The target is arsenate reductase from Alphaproteobacteria.

Target sequence: MINIYGLKNCDSCRKAIKWLNDNNHSYEFFDFKKNSITKDKIKEWLKVHGIDKILNKKSTTWRQLDQNLRDNYESDALTILENFPTLIKRPFWEINSKTLKTLEPGFLDEQKKYLEELKK

Starting nanobody sequence (both chains are numbered sequentially): QVQLVESGGGLVQAGGSLRLSCAASRRIDDFNAMAWFRQAPGKEREFVAKIVIEFDITTYGDSVKGRFTISRDKGKNTVYLQMDSLKPEDTAVYYCAAGLSVNNNQPPEAYDYWGQGTQVTVSS

Here is the predicted structure of the unmutated complex.
Amino acid sequence: MINIYGLKNCDSCRKAIKWLNDNNHSYEFFDFKKNSITKDKIKEWLKVHGIDKILNKKSTTWRQLDQNLRDNYESDALTILENFPTLIKRPFWEINSKTLKTLEPGFLDEQKKYLEELKK
Amino acid sequence: QVQLVESGGGLVQAGGSLRLSCAASRRIDDFNAMAWFRQAPGKEREFVAKIVIEFDITTYGDSVKGRFTISRDKGKNTVYLQMDSLKPEDTAVYYCAAGLSVNNNQPPEAYDYWGQGTQVTVSS
């Protein structure tokens, strides 16, 4: 089971959803604005990928974040992602409710290739 | 509690067009997806088209790509199937389906609610 996290109006998320449907993948979509993510899940995500692979520093939310949190984002990573989930790069992936080192956030050819390999 | 009612079927010559409608008894925004399936005599139900409601993203079966278009009316609880360039092979009973929690997929088992169907017959 593919879990995809993101925002319904995010271009990369929309492309990923279209691709999943066109290629007949089973998936469940979790909108960051509608779904709280448990602290334990965020800890797992940070452990697997690290903050620099997860954190979206290009977002408006990042620029508006309190300066103390921005300056200390590595040590405050859990607090930041728990309270501001739109800072998580999207789409964010889980397979069978676990994120995988080999399936990094985003939707590029690498993600497509890995997801097709899972069907085999 | 949920009723889906298809309409717009009929007899049409090859090369012609039909527009099917599916009226839902409640808001289609309550569903994750709505779809059209078809079943010809002696065959299993075949996926035709799906609209993923949250995204307004459409997906088509290989045999109908480029000829059929699924759409919805945001102001009404209605989903449409515009069928163009019809072929005798398109002859079937067409069913509307709706799913609450599944964002896949082509198997009929993924859908929670079904209409009773409307006949489409394409003469050669």

Every structure and outcome here was predicted by computation, and none was checked by experiment.

The first trial made V102T/N105T/P107R in the binder's CDR3 loop. V102 and P107 had no steady partner, while N105 hydrogen-bonded to target N24. The predicted effect was positive, and this design became the reference for further changes. T102 now lay against target Y27, although T105 and R107 only grazed target N24. Binder T59 gained a hydrogen bond to target D22, as did binder Q106 to the backbone of target N21. These gains may have outweighed the contacts that binder N103 and N104 lost.

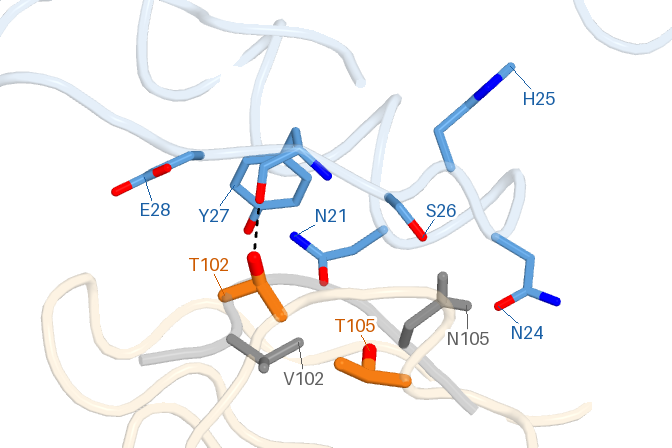
N105T and V102T near target N24, S26 and Y27, with old side chains gray, new ones orange and target residues blue. Here and below, any dashes link polar atoms that lie close in one sampled model; the text counts only contacts that most of the models share.

Next came V52P/I57V/N104F. In CDR2, V52 brushed target N21 and Y27, and I57 rested on the target's helical R14, I17 and K18. In CDR3, N104 lightly touched target N24 and S26. The variant was predicted to bind far worse and could not be placed reliably on the target. Proline may have distorted CDR2, but there were no dependable contacts to support that explanation.

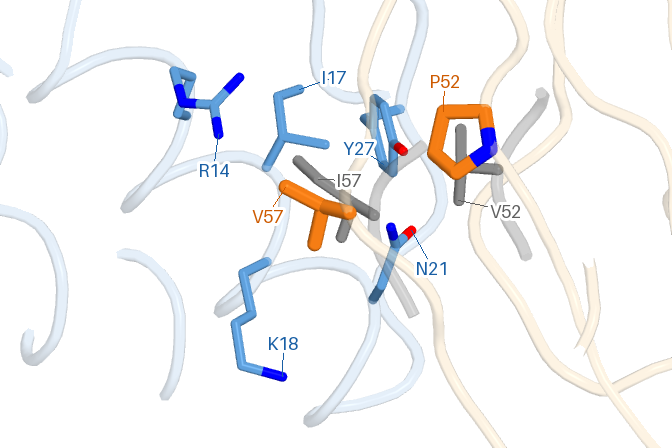
I57V and V52P with target R14, I17, K18, N21 and Y27.

V52F/R107Q changed the same lightly engaged valine, along with an arginine that just reached target N24. The predicted effect was strongly negative, again with no trustworthy binding arrangement. A phenyl ring may have been too bulky at binder position 52, although its effect could not be separated from that of R107Q.

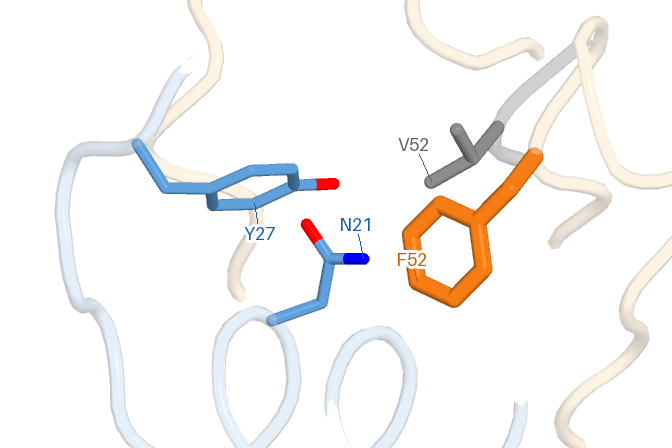
V52F beside target N21 and Y27.

N103I/N104Q replaced neighboring CDR3 asparagines. N103 had skimmed target M1, S26 and Y27, and N104 had skimmed target N24 and S26. The modelled interface improved greatly, and the variant became the reference. I103 packed against target M1 and E28, while Q104 lay on target Y27 and made a backbone-to-backbone hydrogen bond with it. Binder T102 and T105 gained hydrogen bonds to target E28 and S26, respectively, though binder Q106 lost a backbone hydrogen bond to target N24. Together, the replacements probably seated the loop along the target's strand.

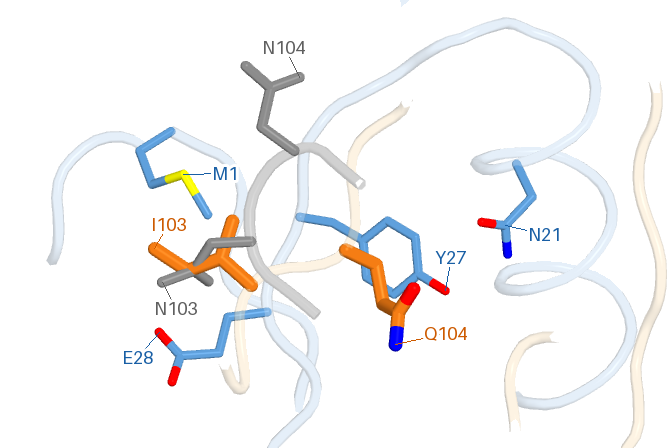
N103I and N104Q near target M1, Y27 and E28, with the old binder laid onto the new pose.

The fifth trial was F55M/I103F/Q106T. In CDR2, F55 nestled against target K8, R14, I17 and F29. I103 touched target M1 and E28, and Q106 rested on target N24 while hydrogen-bonding to the backbone of target N21. The combination was predicted to destabilize the complex severely. M55 lost target F29, F103 exchanged target E28 for S26 and Y27, and the shorter T106 lost the hydrogen bond. Missing aromatic packing and reduced polar reach were both plausible causes.

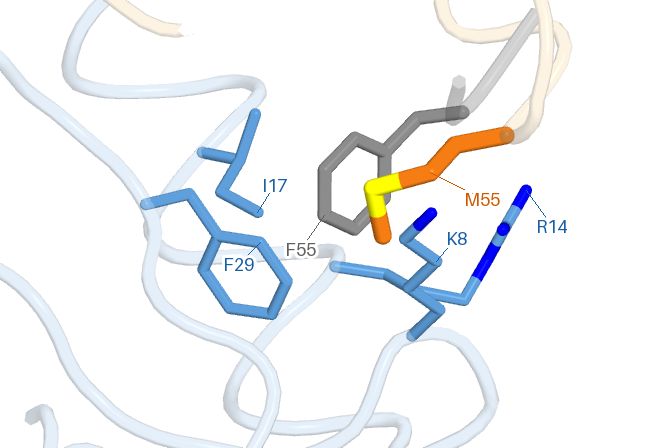
F55M among target K8, R14, I17 and F29.

V52A/E54I/T102Y involved both loops. V52 had only glancing contacts, but E54 touched target K8 and formed a salt bridge with target K34, close to the like-charged target D31. T102 hydrogen-bonded to target E28. Predicted binding was much worse, and the model found no convincing placement. Removing the salt bridge and the hydrogen bond may have cost more than relieving the charge repulsion could repay.

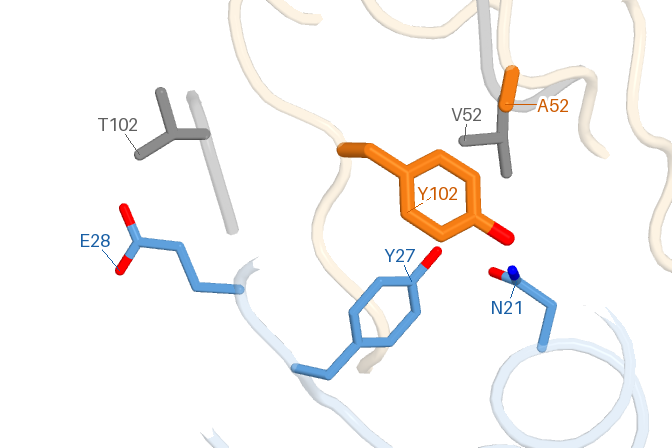
T102Y and V52A near target N21, Y27 and E28, with the variant laid onto the earlier design's pose.

G99L/S101G altered CDR3 residues that had no lasting contact with the target. The pair was predicted to stabilize the complex and was carried into the reference. Neither new residue engaged the target, and binder T59 lost a hydrogen bond to the backbone of target N21, so the contacts did not explain the gain. Relocating a flexible glycine may have favored a suitable loop shape.

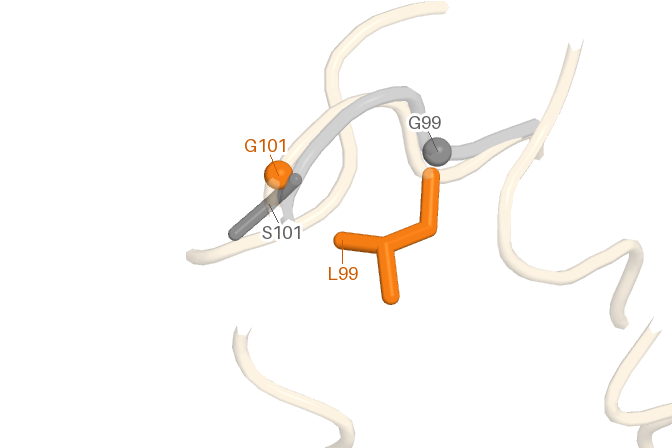
G99L and S101G, with no target residue close enough to be drawn.

In F55L/T59N/T105S, the phenylalanine lying against target K8, R14, I17 and F29 changed along with two threonines. T59 in CDR2 touched target N21 and hydrogen-bonded to target D22, and T105 hydrogen-bonded to target S26. The modelled interface deteriorated sharply. L55 no longer packed against target R14, and S105 scarcely reached target S26. N59 hydrogen-bonded to target N21, D22 and the K18 backbone, but these polar contacts apparently could not offset the losses.

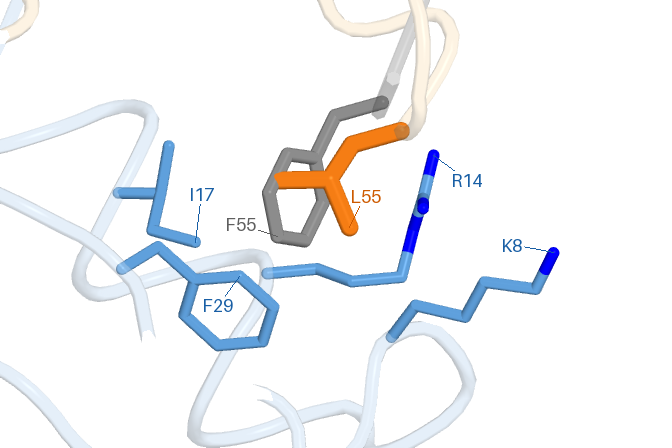
F55L with target K8, R14, I17 and F29.

V52T/Q106T put threonine in place of the valine skirting target N21 and Y27 and the glutamine bonded to the backbone of target N21. A large negative effect was predicted. T52 kept the same faint contacts, whereas T106 lost the hydrogen bond and only brushed target N24. Binder T59 also lost its bond to target D22. As in the fifth trial, threonine seemed too short for position 106, though neither trial tested it alone.

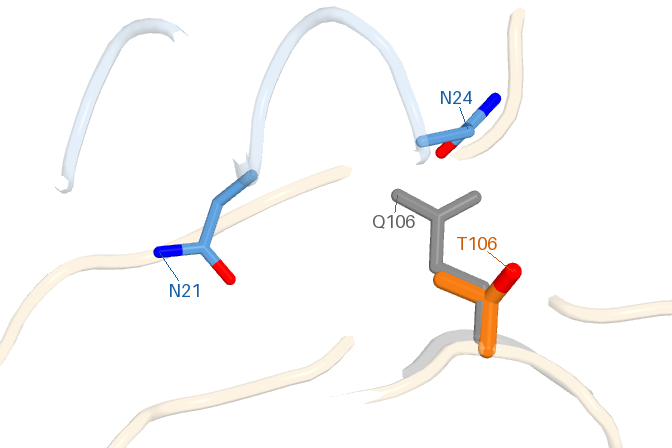
Q106T beside target N21 and N24.

The tenth trial, K50S/T102K, changed a CDR2 lysine that hydrogen-bonded to target N21 and the threonine that did the same with target E28. This design was predicted to bind far worse than the reference. S50 made no steady contact, and K102 lay against target M1 instead of pairing with the acidic target E28. Binder I103 shifted from target M1 and E28 to Y27. Serine probably lacked the necessary reach, while the long lysine may have displaced CDR3.

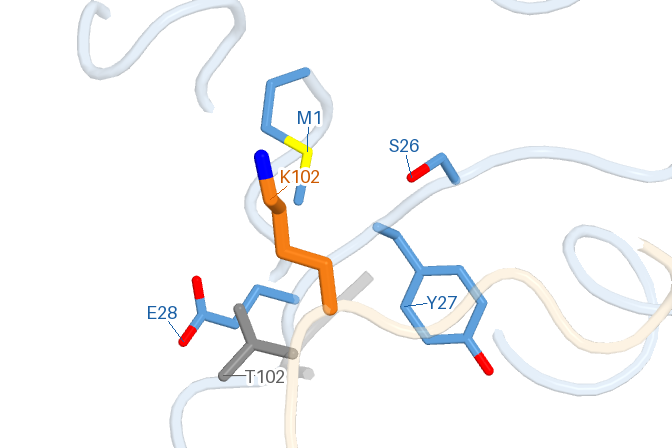
T102K near target M1, S26, Y27 and E28, with the old binder laid onto the new pose.

L99R/Q104N/T105N followed. L99 had no steady partner, Q104 paired with the backbone of target Y27, and T105 hydrogen-bonded to target S26. The replacements were predicted to destabilize the complex greatly. Yet both asparagines preserved those bonds, and the only loss was binder I103's packing against target E28. The contacts explained little, although a charge at position 99 might have unsettled the loop.

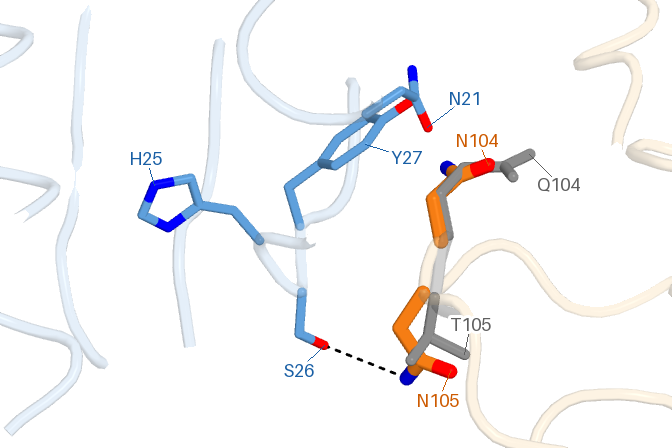
Q104N and T105N with target N21, H25, S26 and Y27.

V52I/F55N/T102R revisited the loosely engaged V52, the F55 ring against target K8, R14, I17 and F29, and the T102 hydroxyl at target E28. The modelled interface deteriorated badly. I52 still made only slight contacts, and R102 formed a salt bridge with target E28. N55 kept the backbone hydrogen bond to target R14 but none of the packing. A small polar amide probably suited this largely nonpolar patch poorly, and the new salt bridge did not rescue the design.

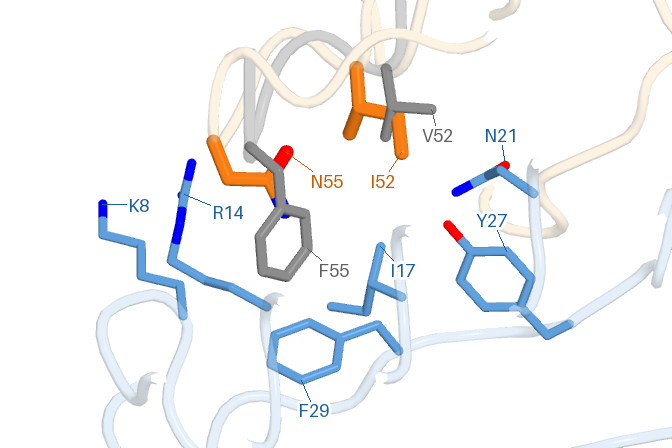
F55N and V52I among target K8, R14, I17, N21, Y27 and F29.

Q106N/A110G/Y111F changed the far end of CDR3. Only Q106 had engaged the target, through the N21 backbone and packing against N24. The variant was predicted to bind better and became the reference. N106 retained the bond to target N21 and hydrogen-bonded to target N24, while G110 and F111 had no steady contacts. The shorter amide may have fitted this polar site more closely, though the other replacements could have helped through loop shape.

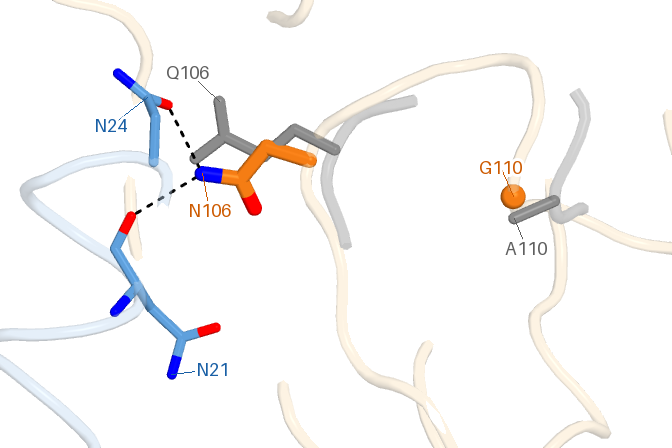
Q106N and A110G with target N21 and N24.

F55P/T59L removed the ring packed against target K8, R14, I17 and F29 and the hydroxyl bonded to target D22. The predicted effect was heavily negative. P55 touched only target R14, without the backbone hydrogen bond, and L59 touched only target N21. Binder E54 also lost its packing against target K8 and F29. Proline is small, rigid and lacks a backbone NH, so it may have disrupted this stretch of CDR2.

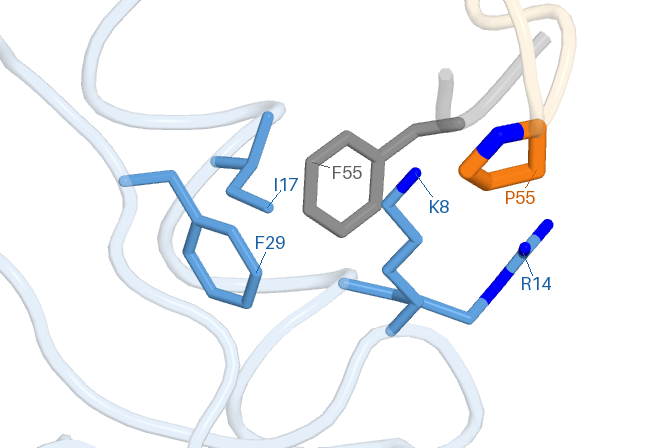
F55P beside target K8, R14, I17 and F29.

The fifteenth trial made T58D/I103L/Q104R. T58 had a backbone hydrogen bond to target K18, I103 rested on target M1, and Q104 paired with target Y27. Much worse binding was predicted. D58 and R104 kept the backbone bonds, and L103 spread over target M1, S26 and Y27, while binder T102 stopped packing against target E28. These modest shifts did not clearly account for so large a decline.

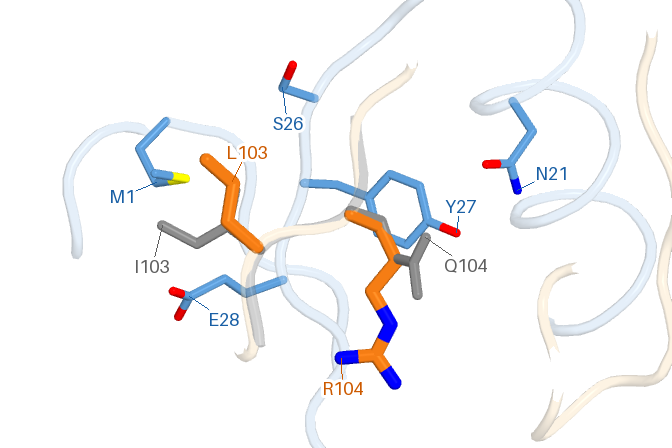
I103L and Q104R near target M1, S26, Y27 and E28.

I28T/L100R/R107P changed binder I28 in CDR1 and two CDR3 residues, none in steady contact with the target. The set was predicted to destabilize the complex substantially. The new residues were no more engaged, but binder T105 lost its hydrogen bond to target S26, and binder N106 lost those to target N21 and N24. The adjacent proline may have constrained the loop unfavorably, and the starting design, which also had P107, lacked those bonds too.

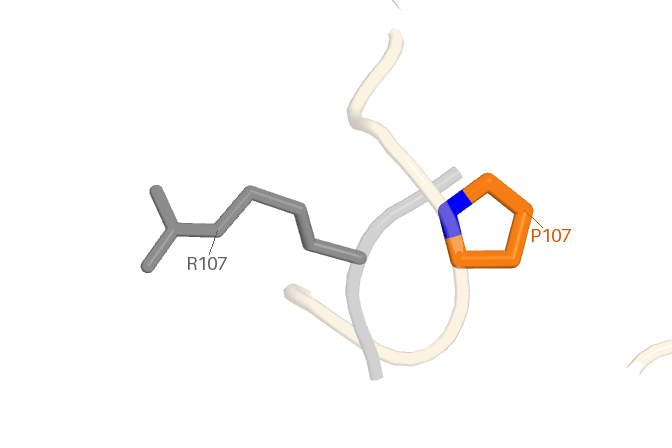
R107P, with no target residue near enough to be drawn.

T59L/T102I exchanged the threonines hydrogen-bonded to target D22 and E28 for nonpolar residues. The modelled interface deteriorated greatly. L59 still lay against target N21 and I102 against target E28, but the hydrogen bonds were gone. Packing alone probably could not replace a hydroxyl facing a carboxylate, though each position's share was unresolved.

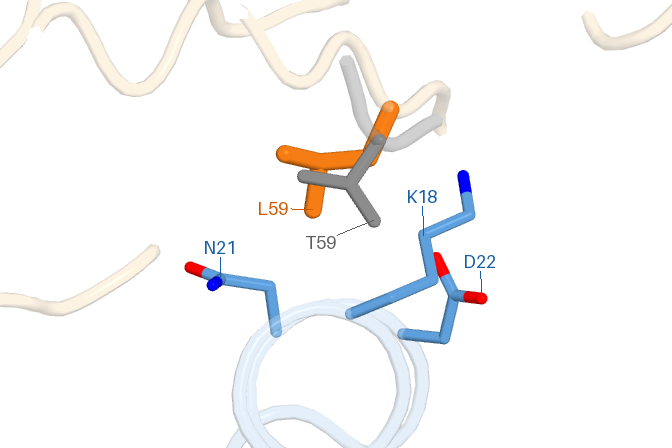
T59L with target K18, N21 and D22.

The best design overall came from the thirteenth trial and carried G99L/S101G/V102T/N103I/N104Q/N105T/Q106N/P107R/A110G/Y111F, all in CDR3. It had a confidently modelled interface and was predicted to bind far better than the start.

Final sequence: QVQLVESGGGLVQAGGSLRLSCAASRRIDDFNAMAWFRQAPGKEREFVAKIVIEFDITTYGDSVKGRFTISRDKGKNTVYLQMDSLKPEDTAVYYCAALLGTIQTNRPEGFDYWGQGTQVTVSS

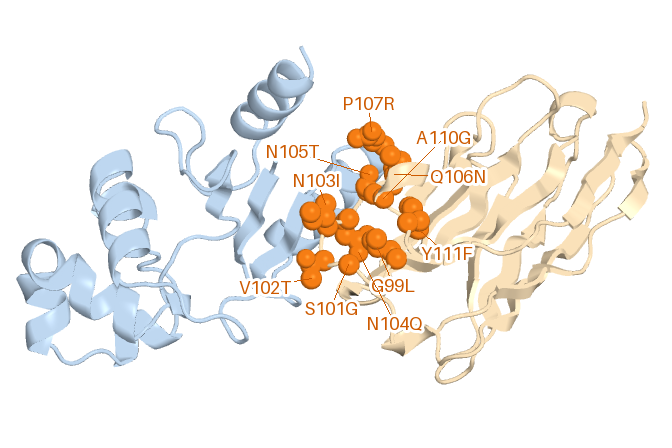
The whole final complex, with the target pale blue, the binder pale orange and side chains that differ from the start as orange spheres.

Against this target, the predictions favored keeping the binder's CDR2 intact. That meant an aromatic F55 against target K8, R14, I17 and F29, a nonpolar I57 on the target helix, and an acidic E54 facing target K34. Binder K50, T58 and T59 supplied hydrogen bonds to target N21, K18 and D22, respectively.

In CDR3, they favored a loop lying along the target's strand: threonines at 102 and 105 for target E28 and S26, isoleucine at 103 for target M1, glutamine at 104 with its backbone paired to target Y27, and an amide at 106 for target N21 and N24.

They disfavored designs that removed the F55 ring, replaced V52, shortened K50, gave up those threonines, or introduced proline or extra charge into the final loops. Because replacements always came in groups, each of these single-position preferences remained an inference.